Interviewer: The target is the phosphopantetheine attachment site from Eubacteriales.

Target sequence: MEKQSIIDILTDVKDGIDYENEKNLIDDELLDSFDVVAIVGELDETFDIEITMDDMIPENFNSVDAICALVQKLQEA

Starting antibody Fv, numbered sequentially along each chain: VH: QVQLVQSGAEVKKPGASVKVSCKASGYTSGTYLMHWVRQAPGQGLEWMGYILDEPGKLKYNEKFKGKATMTSDTSASTAYMELSSLRSDDTAVYYCARSNIFYPDFHYWGQGTTVTVSS VL: DIVMTQSPSTLSASVGDRVTITCKASQSVGNSLAWYQQKPGKAPKLLISDASKLQSGVPSRFSGSGSGTEFTLTISSLQPDDFATYFCQQDNLNRLTFGQGTKLEIK

The predicted pose of the binder on its target:
Amino acid sequence: MEKQSIIDILTDVKDGIDYENEKNLIDDELLDSFDVVAIVGELDETFDIEITMDDMIPENFNSVDAICALVQKLQEA
Amino acid sequence: QVQLVQSGAEVKKPGASVKVSCKASGYTSGTYLMHWVRQAPGQGLEWMGYILDEPGKLKYNEKFKGKATMTSDTSASTAYMELSSLRSDDTAVYYCARSNIFYPDFHYWGQGTTVTVSS
Amino acid sequence: DIVMTQSPSTLSASVGDRVTITCKASQSVGNSLAWYQQKPGKAPKLLISDASKLQSGVPSRFSGSGSGTEFTLTISSLQPDDFATYFCQQDNLNRLTFGQGTKLEIK
Repeated sequence: MEKQSIIDILTDVKDGIDYENEKNLIDDELLDSFDVVAIVGELDETFDIEITMDDMIPENFNSVDAICALVQKLQEA
Repeated sequence: QVQLVQSGAEVKKPGASVKVSCKASGYTSGTYLMHWVRQAPGQGLEWMGYILDEPGKLKYNEKFKGKATMTSDTSASTAYMELSSLRSDDTAVYYCARSNIFYPDFHYWGQGTTVTVSS
Repeated sequence: DIVMTQSPSTLSASVGDRVTITCKASQSVGNSLAWYQQKPGKAPKLLISDASKLQSGVPSRFSGSGSGTEFTLTISSLQPDDFATYFCQQDNLNRLTFGQGTKLEIK
């Protein structure tokens, strides 16, 4: 449920990527800095969280699963 | 090509403040961090902090919290750094530099702004 | 804080020499290390990113190596234009730090 909402956000920002299977969204430059800032804005608003610059590291954004884990972590804080 | 152009040299007395500007031109698509770096006369480089214009996220080097204030004006493509309560040891060249949000290599630097604080 | 220590602080060399400048980190920085060249009155210029990635327009006589805590910048055959001050920088976004610099002087 939450994972599909995150995939929908990612797809709205940048389509044409197999988000369910991709593990190198940042490392393979599939998402650029503009994409990531847009995604962060949507995640913050949709999930009522605050992603900080400390959170904006490749490990947190290289896959949908990593993004889901970050969102869940910030929701529990 | 991206260019960062800083405001001109400033001479100030102790206790005053100064606001240095850094205007980006030749803007390419994407989003970047604007960093501030100081270099005291004859000294090395010291990172002061960065600002990400939208959504206005920033980070200060703890040493400069309360001394430096970083802001930006998106419509003018300009970042600002203000120094308060100036002392003689604030005399330095202040650079702006920009990086990617994930990998902070400083490919683009401003020309530097000399701030001289003397009594 | 991650302390970056460069050696030597000053290096005297002649045109044609091979020179090596070392940068040591107080804790591992992985590959997240950059090298800059600075001439008097000028802003620093990025030479090397990610420990070893040569920047566009930088002569191939410059190279970088190392990982973790120890890194080197090498100039294989020194040219007159290479006399400058060199800084390493680790790029942890929580707190970026520079080495104290190495001044490369003509002998």

Designer: All the structures and binding effects we discuss are computed predictions, not laboratory measurements.

Interviewer: Heavy-chain Gly30, in CDR-H1, only grazes target Phe34. Should the Gly30→Ala variant bind worse than the starting design?

Designer: No, it is predicted to bind about the same, so glycine stays. Alanine makes no lasting contact. Heavy-chain Ile101 picks up target Met56 while heavy-chain Asn100 loses its hydrogen bond to target Ser33, changes that may cancel out.

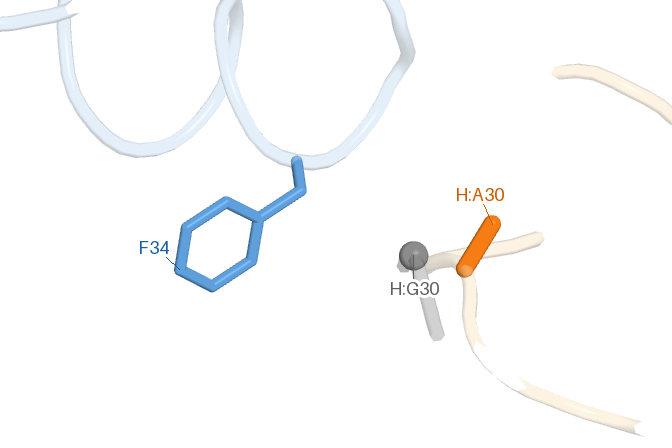
Heavy-chain Gly30→Ala beside target Phe34, with the old side chain gray, the new one orange and target residues blue. In every panel, a dashed line is a polar contact in that particular model; the text follows the consensus of the predictions, so the two can differ.

Interviewer: Heavy-chain Phe102, in CDR-H3, rests against target Ile26, Val36, Met56, Ile57, Pro58 and Phe61. Is Phe102→Leu a gain, a loss or neutral?

Designer: A predicted loss. No reliable bound arrangement emerges, so there are no new contacts to interpret. This particular design may depend on the ring to cover that hydrophobic patch.

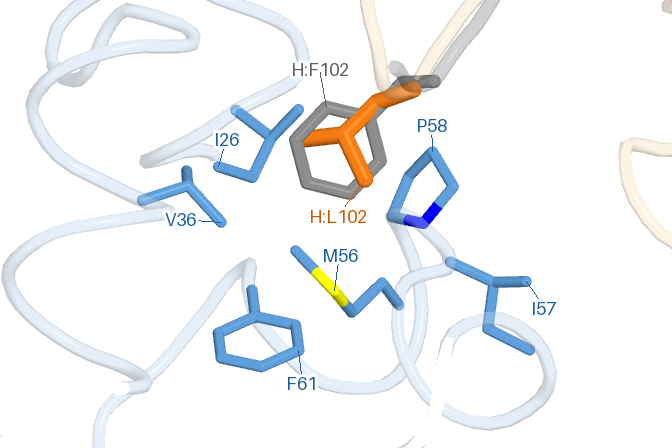
Heavy-chain Phe102→Leu with target Ile26, Val36, Met56, Ile57, Pro58 and Phe61.

Interviewer: If heavy-chain Phe102→Ile went in against that same patch, would the complex be more or less stable?

Designer: Less stable, by prediction, and again the binder's placement is uncertain. Isoleucine is hydrophobic too, so that property alone seems insufficient here.

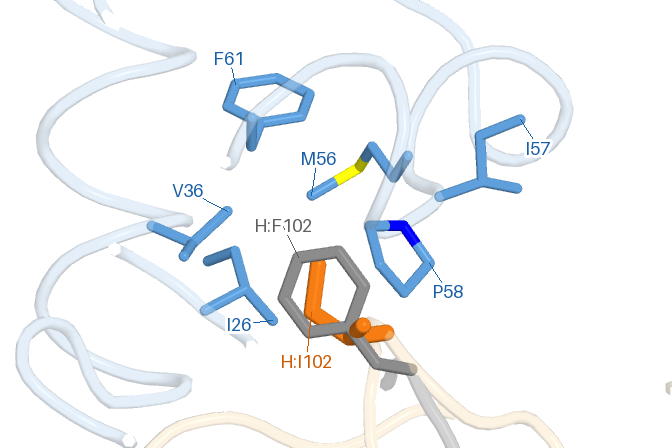
Heavy-chain Phe102→Ile with target residues including Ile26, Met56 and Phe61.

Interviewer: Light-chain Asn94, in CDR-L3, just brushes target Asp54. Does the Asn94→Gly variant retain less affinity than the best design so far?

Designer: No, its expected affinity is about the same, and asparagine stays. Glycine has no steady partner, while heavy-chain Ile101 gains contact with target Met56. Such a faint touch from asparagine probably contributes little.

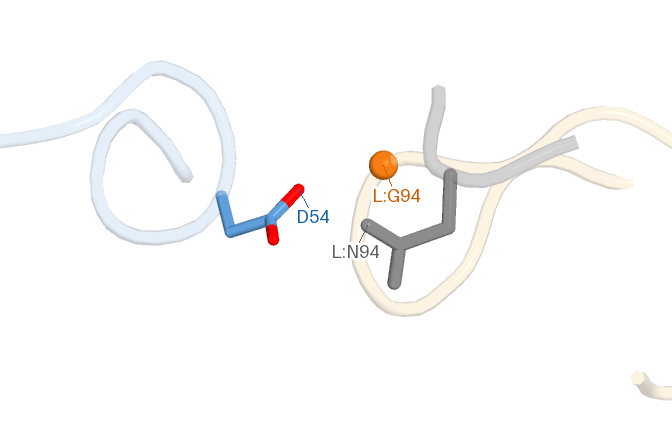
Light-chain Asn94→Gly with target Asp54.

Interviewer: Heavy-chain Ile101 lies against target Ser33 and Val36, next to heavy-chain Phe102 on its hydrophobic patch. Do Ile101→Val and Phe102→Leu together improve or worsen binding?

Designer: They worsen predicted binding, leaving no trustworthy pose. Shrinking both side chains may remove too much packing, but the leucine replacement already loses alone, so valine's part is unclear.

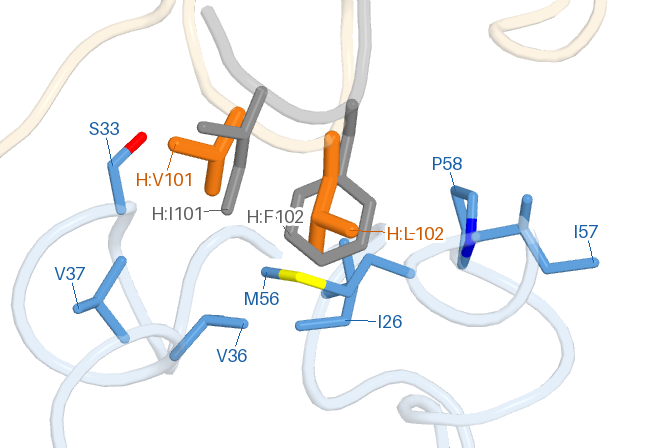
Heavy-chain Ile101→Val and Phe102→Leu with target residues including Ser33, Val36 and Met56.

Interviewer: Heavy-chain Leu33, in CDR-H1, scarcely reaches target Met53. How does Leu33→Phe affect recognition?

Designer: Modelled recognition improves greatly, making this the best design so far. The ring packs against target Met53 and Met56, and aromatic faces generally suit methionine's flexible, sulfur-bearing side chain.

The surroundings shift too. Heavy-chain His35 meets target Met53, heavy-chain Tyr50 hydrogen-bonds to that residue's backbone, and heavy-chain Pro55 reaches target Val37. Heavy-chain Leu52 and Lys57 leave target Met53, and heavy-chain Asn100 loses its bond to target Ser33. The larger side chain probably helps the whole interface settle more snugly.

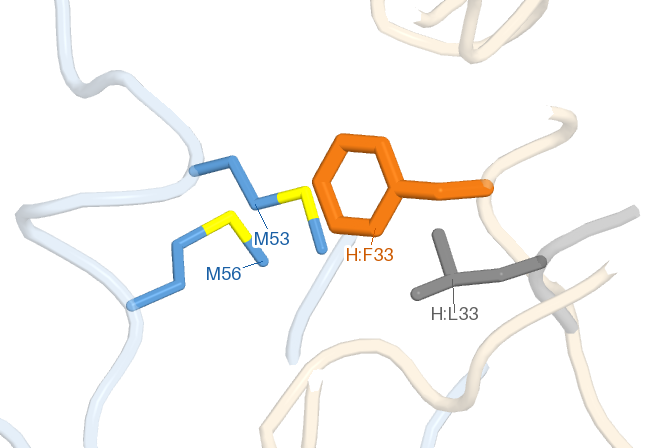
Heavy-chain Leu33→Phe with target Met53 and Met56.

Interviewer: Heavy-chain Lys57, in CDR-H2, now forms a salt bridge with target Asp44, and both touches target Ile51 and hydrogen-bonds to its backbone. Should Lys57→Leu bind worse than the best design so far?

Designer: Yes, far worse in the prediction. Leucine only skims target Ile51 and Met56. It can supply neither the salt bridge nor the hydrogen bond, which likely explains the drop.

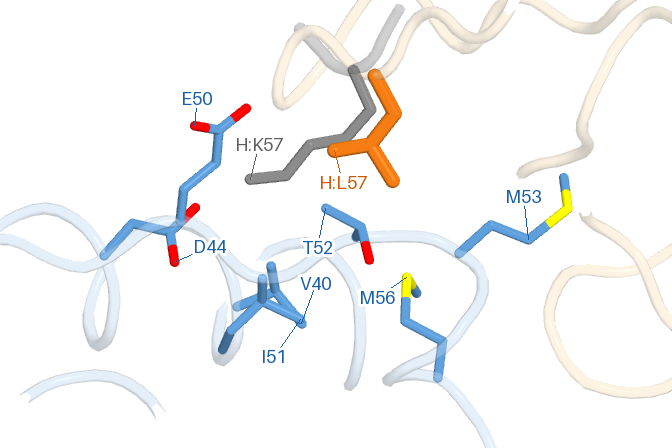
Heavy-chain Lys57→Leu with target residues including Asp44, Ile51 and Met56.

Interviewer: Heavy-chain Phe33 sits against target Met53 and Met56. Would you label Phe33→Tyr a gain, a loss or neutral?

Designer: A computed loss. Tyrosine keeps target Met53 but loses Met56, and heavy-chain Lys57 stops packing against target Ile51. The added hydroxyl may be too polar or bulky for this spot.

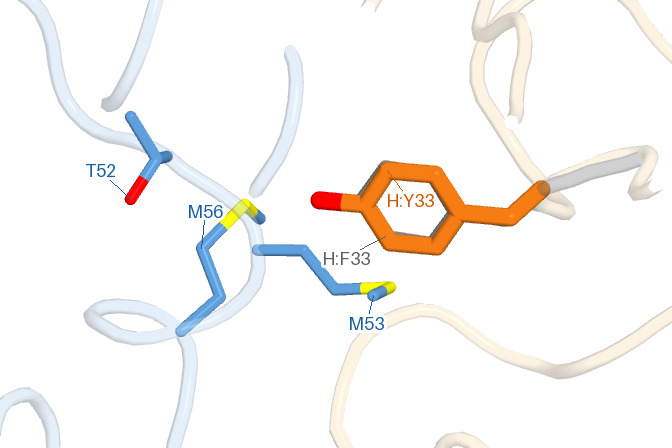
Heavy-chain Phe33→Tyr with target Thr52, Met53 and Met56.

Interviewer: Heavy-chain Phe102 still covers its hydrophobic patch, while light-chain Arg95, in CDR-L3, has no consistent target contact. With heavy-chain Phe102→Leu and light-chain Arg95→Pro, would the complex be more or less stable?

Designer: More stable, as modelled, and both replacements are carried forward. Leucine holds the patch except for target Phe61, proline makes no steady contact, and heavy-chain Lys57 loses its packing against target Ile51.

These contacts do not explain the gain. Proline might stiffen its loop, or heavy-chain Phe33 might now make leucine acceptable despite its earlier loss. Neither replacement can take the credit alone.

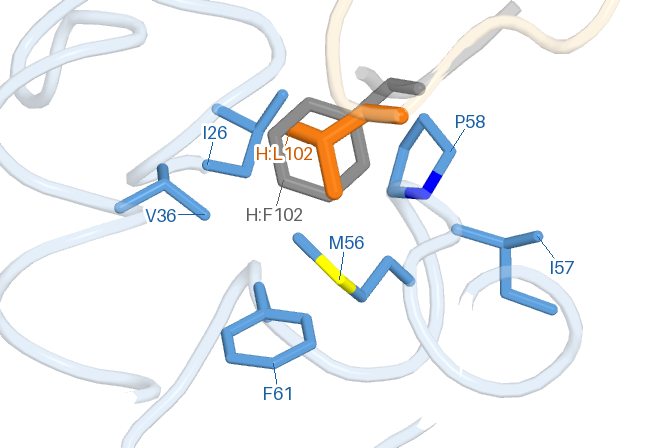
Heavy-chain Phe102→Leu with target residues including Val36, Pro58 and Phe61.

Interviewer: Light-chain Asn92, in CDR-L3, lightly touches target Asp54. Does Asn92→Asp retain less affinity than the best design so far?

Designer: No, predicted affinity is about level, and the replacement is not kept. Aspartate makes no persistent contact, so its negative charge may sit too far away to matter.

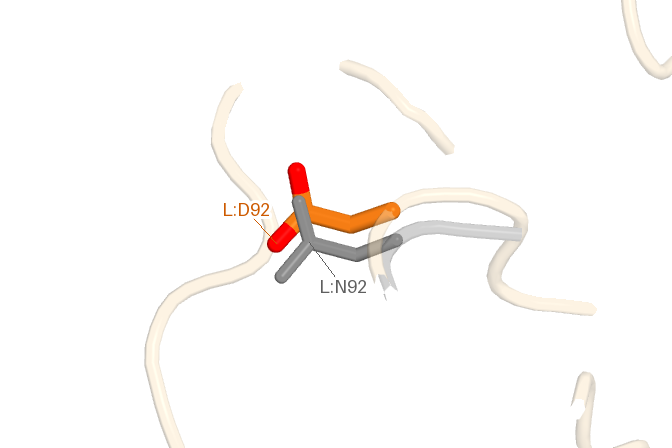
Light-chain Asn92→Asp, with no target residue near enough to show.

Interviewer: Heavy-chain Gly30 grazes target Ser33 and Phe34, and heavy-chain Ile101 now contacts target Ser33, Val36, Val37 and Met56. Do Gly30→Ser and Ile101→Tyr improve or worsen binding?

Designer: They worsen it sharply in the prediction. Serine keeps the same faint contacts, but tyrosine loses target Val37 and Met56. Heavy-chain Leu102 also loses target Val36, although heavy-chain Pro104 gains target Met53. The long ring may fit poorly where branched isoleucine nestles, but the two replacements are not separated here.

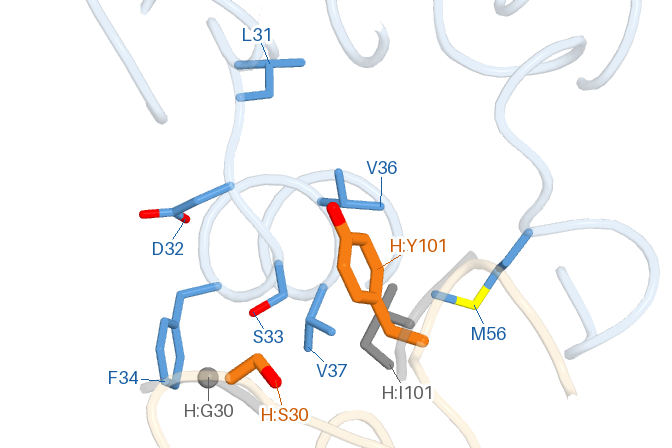
Heavy-chain Gly30→Ser and Ile101→Tyr with target residues including Ser33, Phe34, Val37 and Met56.

Interviewer: Heavy-chain Leu102 lies against target Ile26, Val36, Met56, Ile57 and Pro58. What does Leu102→His do to recognition?

Designer: Recognition is expected to suffer. Histidine hydrogen-bonds to the backbone of target Met56 but no longer packs against Met56 or Ile57, while heavy-chain Pro104 gains target Met53. The polar bond probably fails to repay the lost hydrophobic contact.

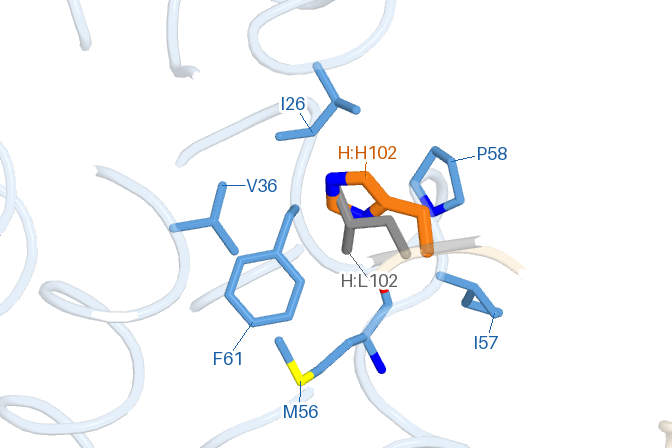
Heavy-chain Leu102→His with target residues including Met56, Ile57 and Pro58.

Interviewer: Starting from that same leucine and its patch, should the heavy-chain Leu102→Tyr variant bind worse?

Designer: Yes, it is predicted to bind far worse. Tyrosine keeps target Ile26, Ile57 and Pro58 but loses Val36 and Met56, and heavy-chain Pro104 again gains target Met53. Since phenylalanine covers this patch in earlier designs, the hydroxyl may be more troublesome than the ring.

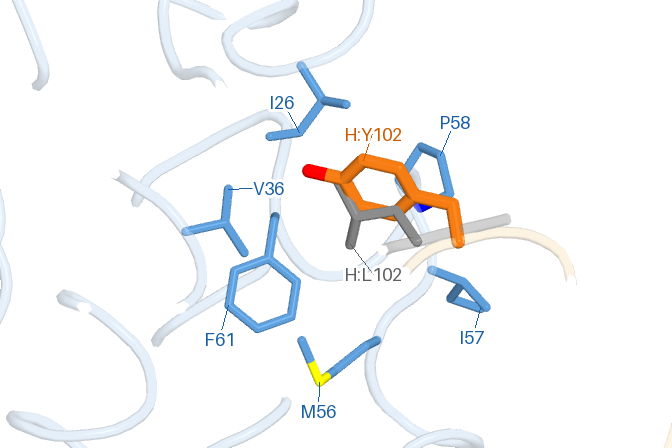
Heavy-chain Leu102→Tyr with target residues including Ile26, Val36 and Met56.

Interviewer: Light-chain Asn94 now hydrogen-bonds to target Asp54. Is Asn94→Ser a gain, a loss or neutral?

Designer: A predicted gain, and it becomes the best design so far. Serine bonds to target Asp54 through both its side chain and its backbone. Its shorter reach probably lets the loop approach the carboxylate more closely.

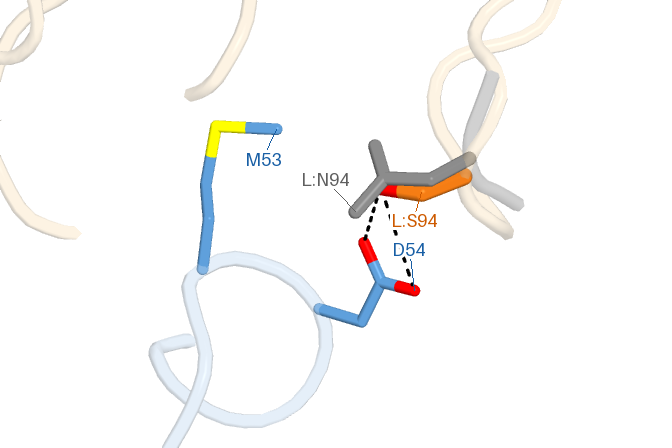
Light-chain Asn94→Ser with target Met53 and Asp54.

Interviewer: Heavy-chain Thr31, in CDR-H1, skims target Ser33 and Phe34, while light-chain Asn92 now lacks a steady contact. Would Thr31→Ile with Asn92→Asp make the complex more or less stable?

Designer: About equally stable, as computed, so neither is kept. Isoleucine packs against target Ser33, Phe34 and Val37, and its backbone hydrogen-bonds to that serine. The new aspartate brushes target Asp54. Charge repulsion might offset the added packing, or these contacts may simply be worth little.

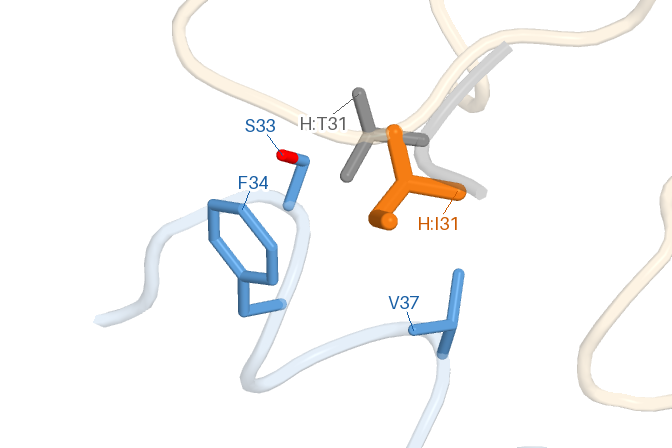
Heavy-chain Thr31→Ile with target Ser33, Phe34 and Val37.

Interviewer: Heavy-chain Gly30 now has no regular partner, and light-chain Ser94 bonds to target Asp54. Does the variant with Gly30→Ala and Ser94→Thr retain less affinity?

Designer: No, modelled affinity is much the same, and neither is adopted. Alanine grazes target Ser33 and Phe34. Threonine preserves the hydrogen bonds and packs against target Asp54, which also gains contact with light-chain Leu93 and a salt bridge with heavy-chain Lys59. Either small hydroxyl residue seems to serve, and the extra contacts bring no clear benefit.

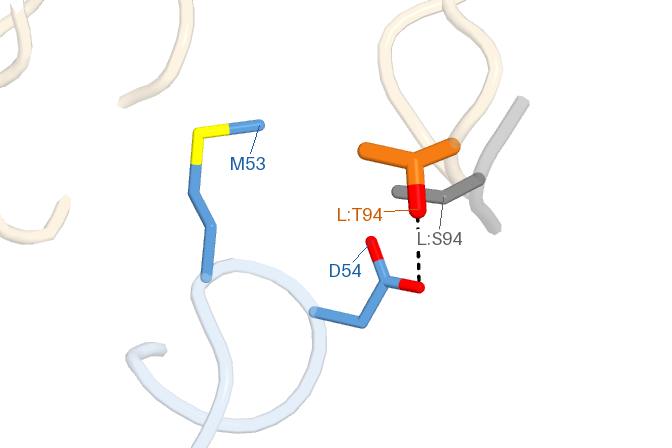
Light-chain Ser94→Thr with target Met53 and Asp54.

Interviewer: Heavy-chain Tyr50, in CDR-H2, and light-chain Leu96, in CDR-L3, both press against target Met53, and the tyrosine hydrogen-bonds to its backbone. Do Tyr50→Val and Leu96→Phe improve or worsen binding?

Designer: They greatly worsen predicted binding. Both new residues still contact target Met53, and heavy-chain Lys59 gains a salt bridge with target Asp54, but the backbone bond disappears. That loss is a plausible cause, though crowding by phenylalanine could also contribute.

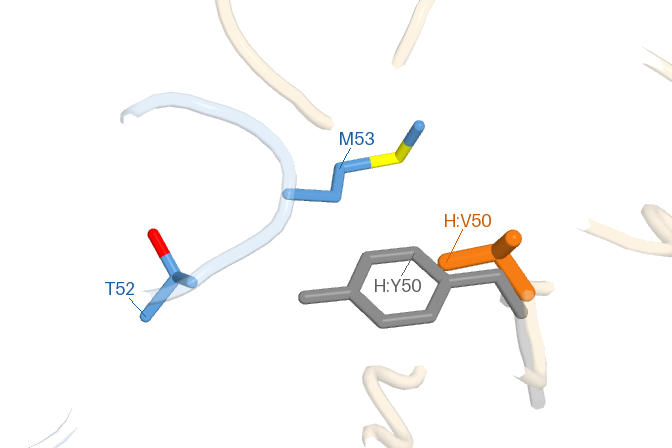
Heavy-chain Tyr50→Val with target Thr52 and Met53.

Interviewer: Which design is best overall?

Designer: The one carrying heavy-chain Leu33→Phe and Phe102→Leu with light-chain Asn94→Ser and Arg95→Pro. It is predicted to bind far better than the start, with a confidently modelled interface.

Its sequence: VH: QVQLVQSGAEVKKPGASVKVSCKASGYTSGTYFMHWVRQAPGQGLEWMGYILDEPGKLKYNEKFKGKATMTSDTSASTAYMELSSLRSDDTAVYYCARSNILYPDFHYWGQGTTVTVSS VL: DIVMTQSPSTLSASVGDRVTITCKASQSVGNSLAWYQQKPGKAPKLLISDASKLQSGVPSRFSGSGSGTEFTLTISSLQPDDFATYFCQQDNLSPLTFGQGTKLEIK

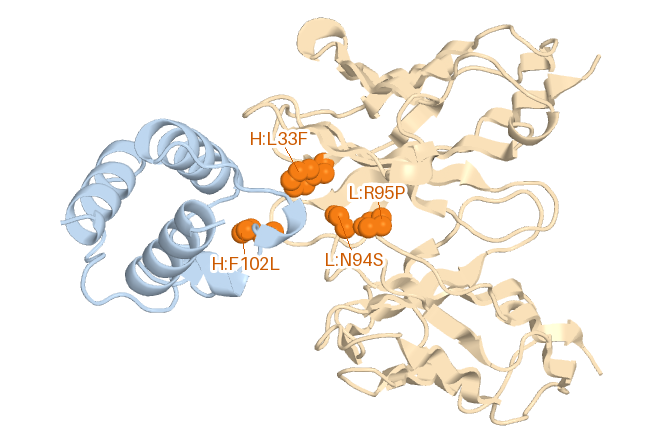
The whole final complex, with the target pale blue, the binder pale orange and side chains that differ from the start as orange spheres.

Interviewer: What does this target want from a binder?

Designer: The predictions favor close hydrophobic packing around target Met53 and Met56. Phenylalanine at heavy-chain 33 reaches both, while heavy-chain His35 and Tyr50 and light-chain Leu96 surround target Met53. Heavy-chain Ile101 and Leu102 cover the neighboring nonpolar surface around target Val36, supported by heavy-chain Pro55 on target Val37 and heavy-chain Tyr103 on target Pro58. Context matters, since leucine at heavy-chain 102 is favored only in designs that also carry heavy-chain Phe33 and light-chain Pro95.

They also favor specific polar partners: lysine at heavy-chain 57 for target Asp44 and the Ile51 backbone, tyrosine at heavy-chain 50 for the target Met53 backbone, and a small hydroxyl residue at light-chain 94 for target Asp54.

They argue against tyrosine at heavy-chain 33 or 102, histidine at 102 and leucine at 57. On the weaker evidence of paired replacements, they also disfavor tyrosine at heavy-chain 101 and valine at heavy-chain 50. Replacements at heavy-chain 30 and 31 or light-chain 92 show no predicted benefit, even where they add contacts.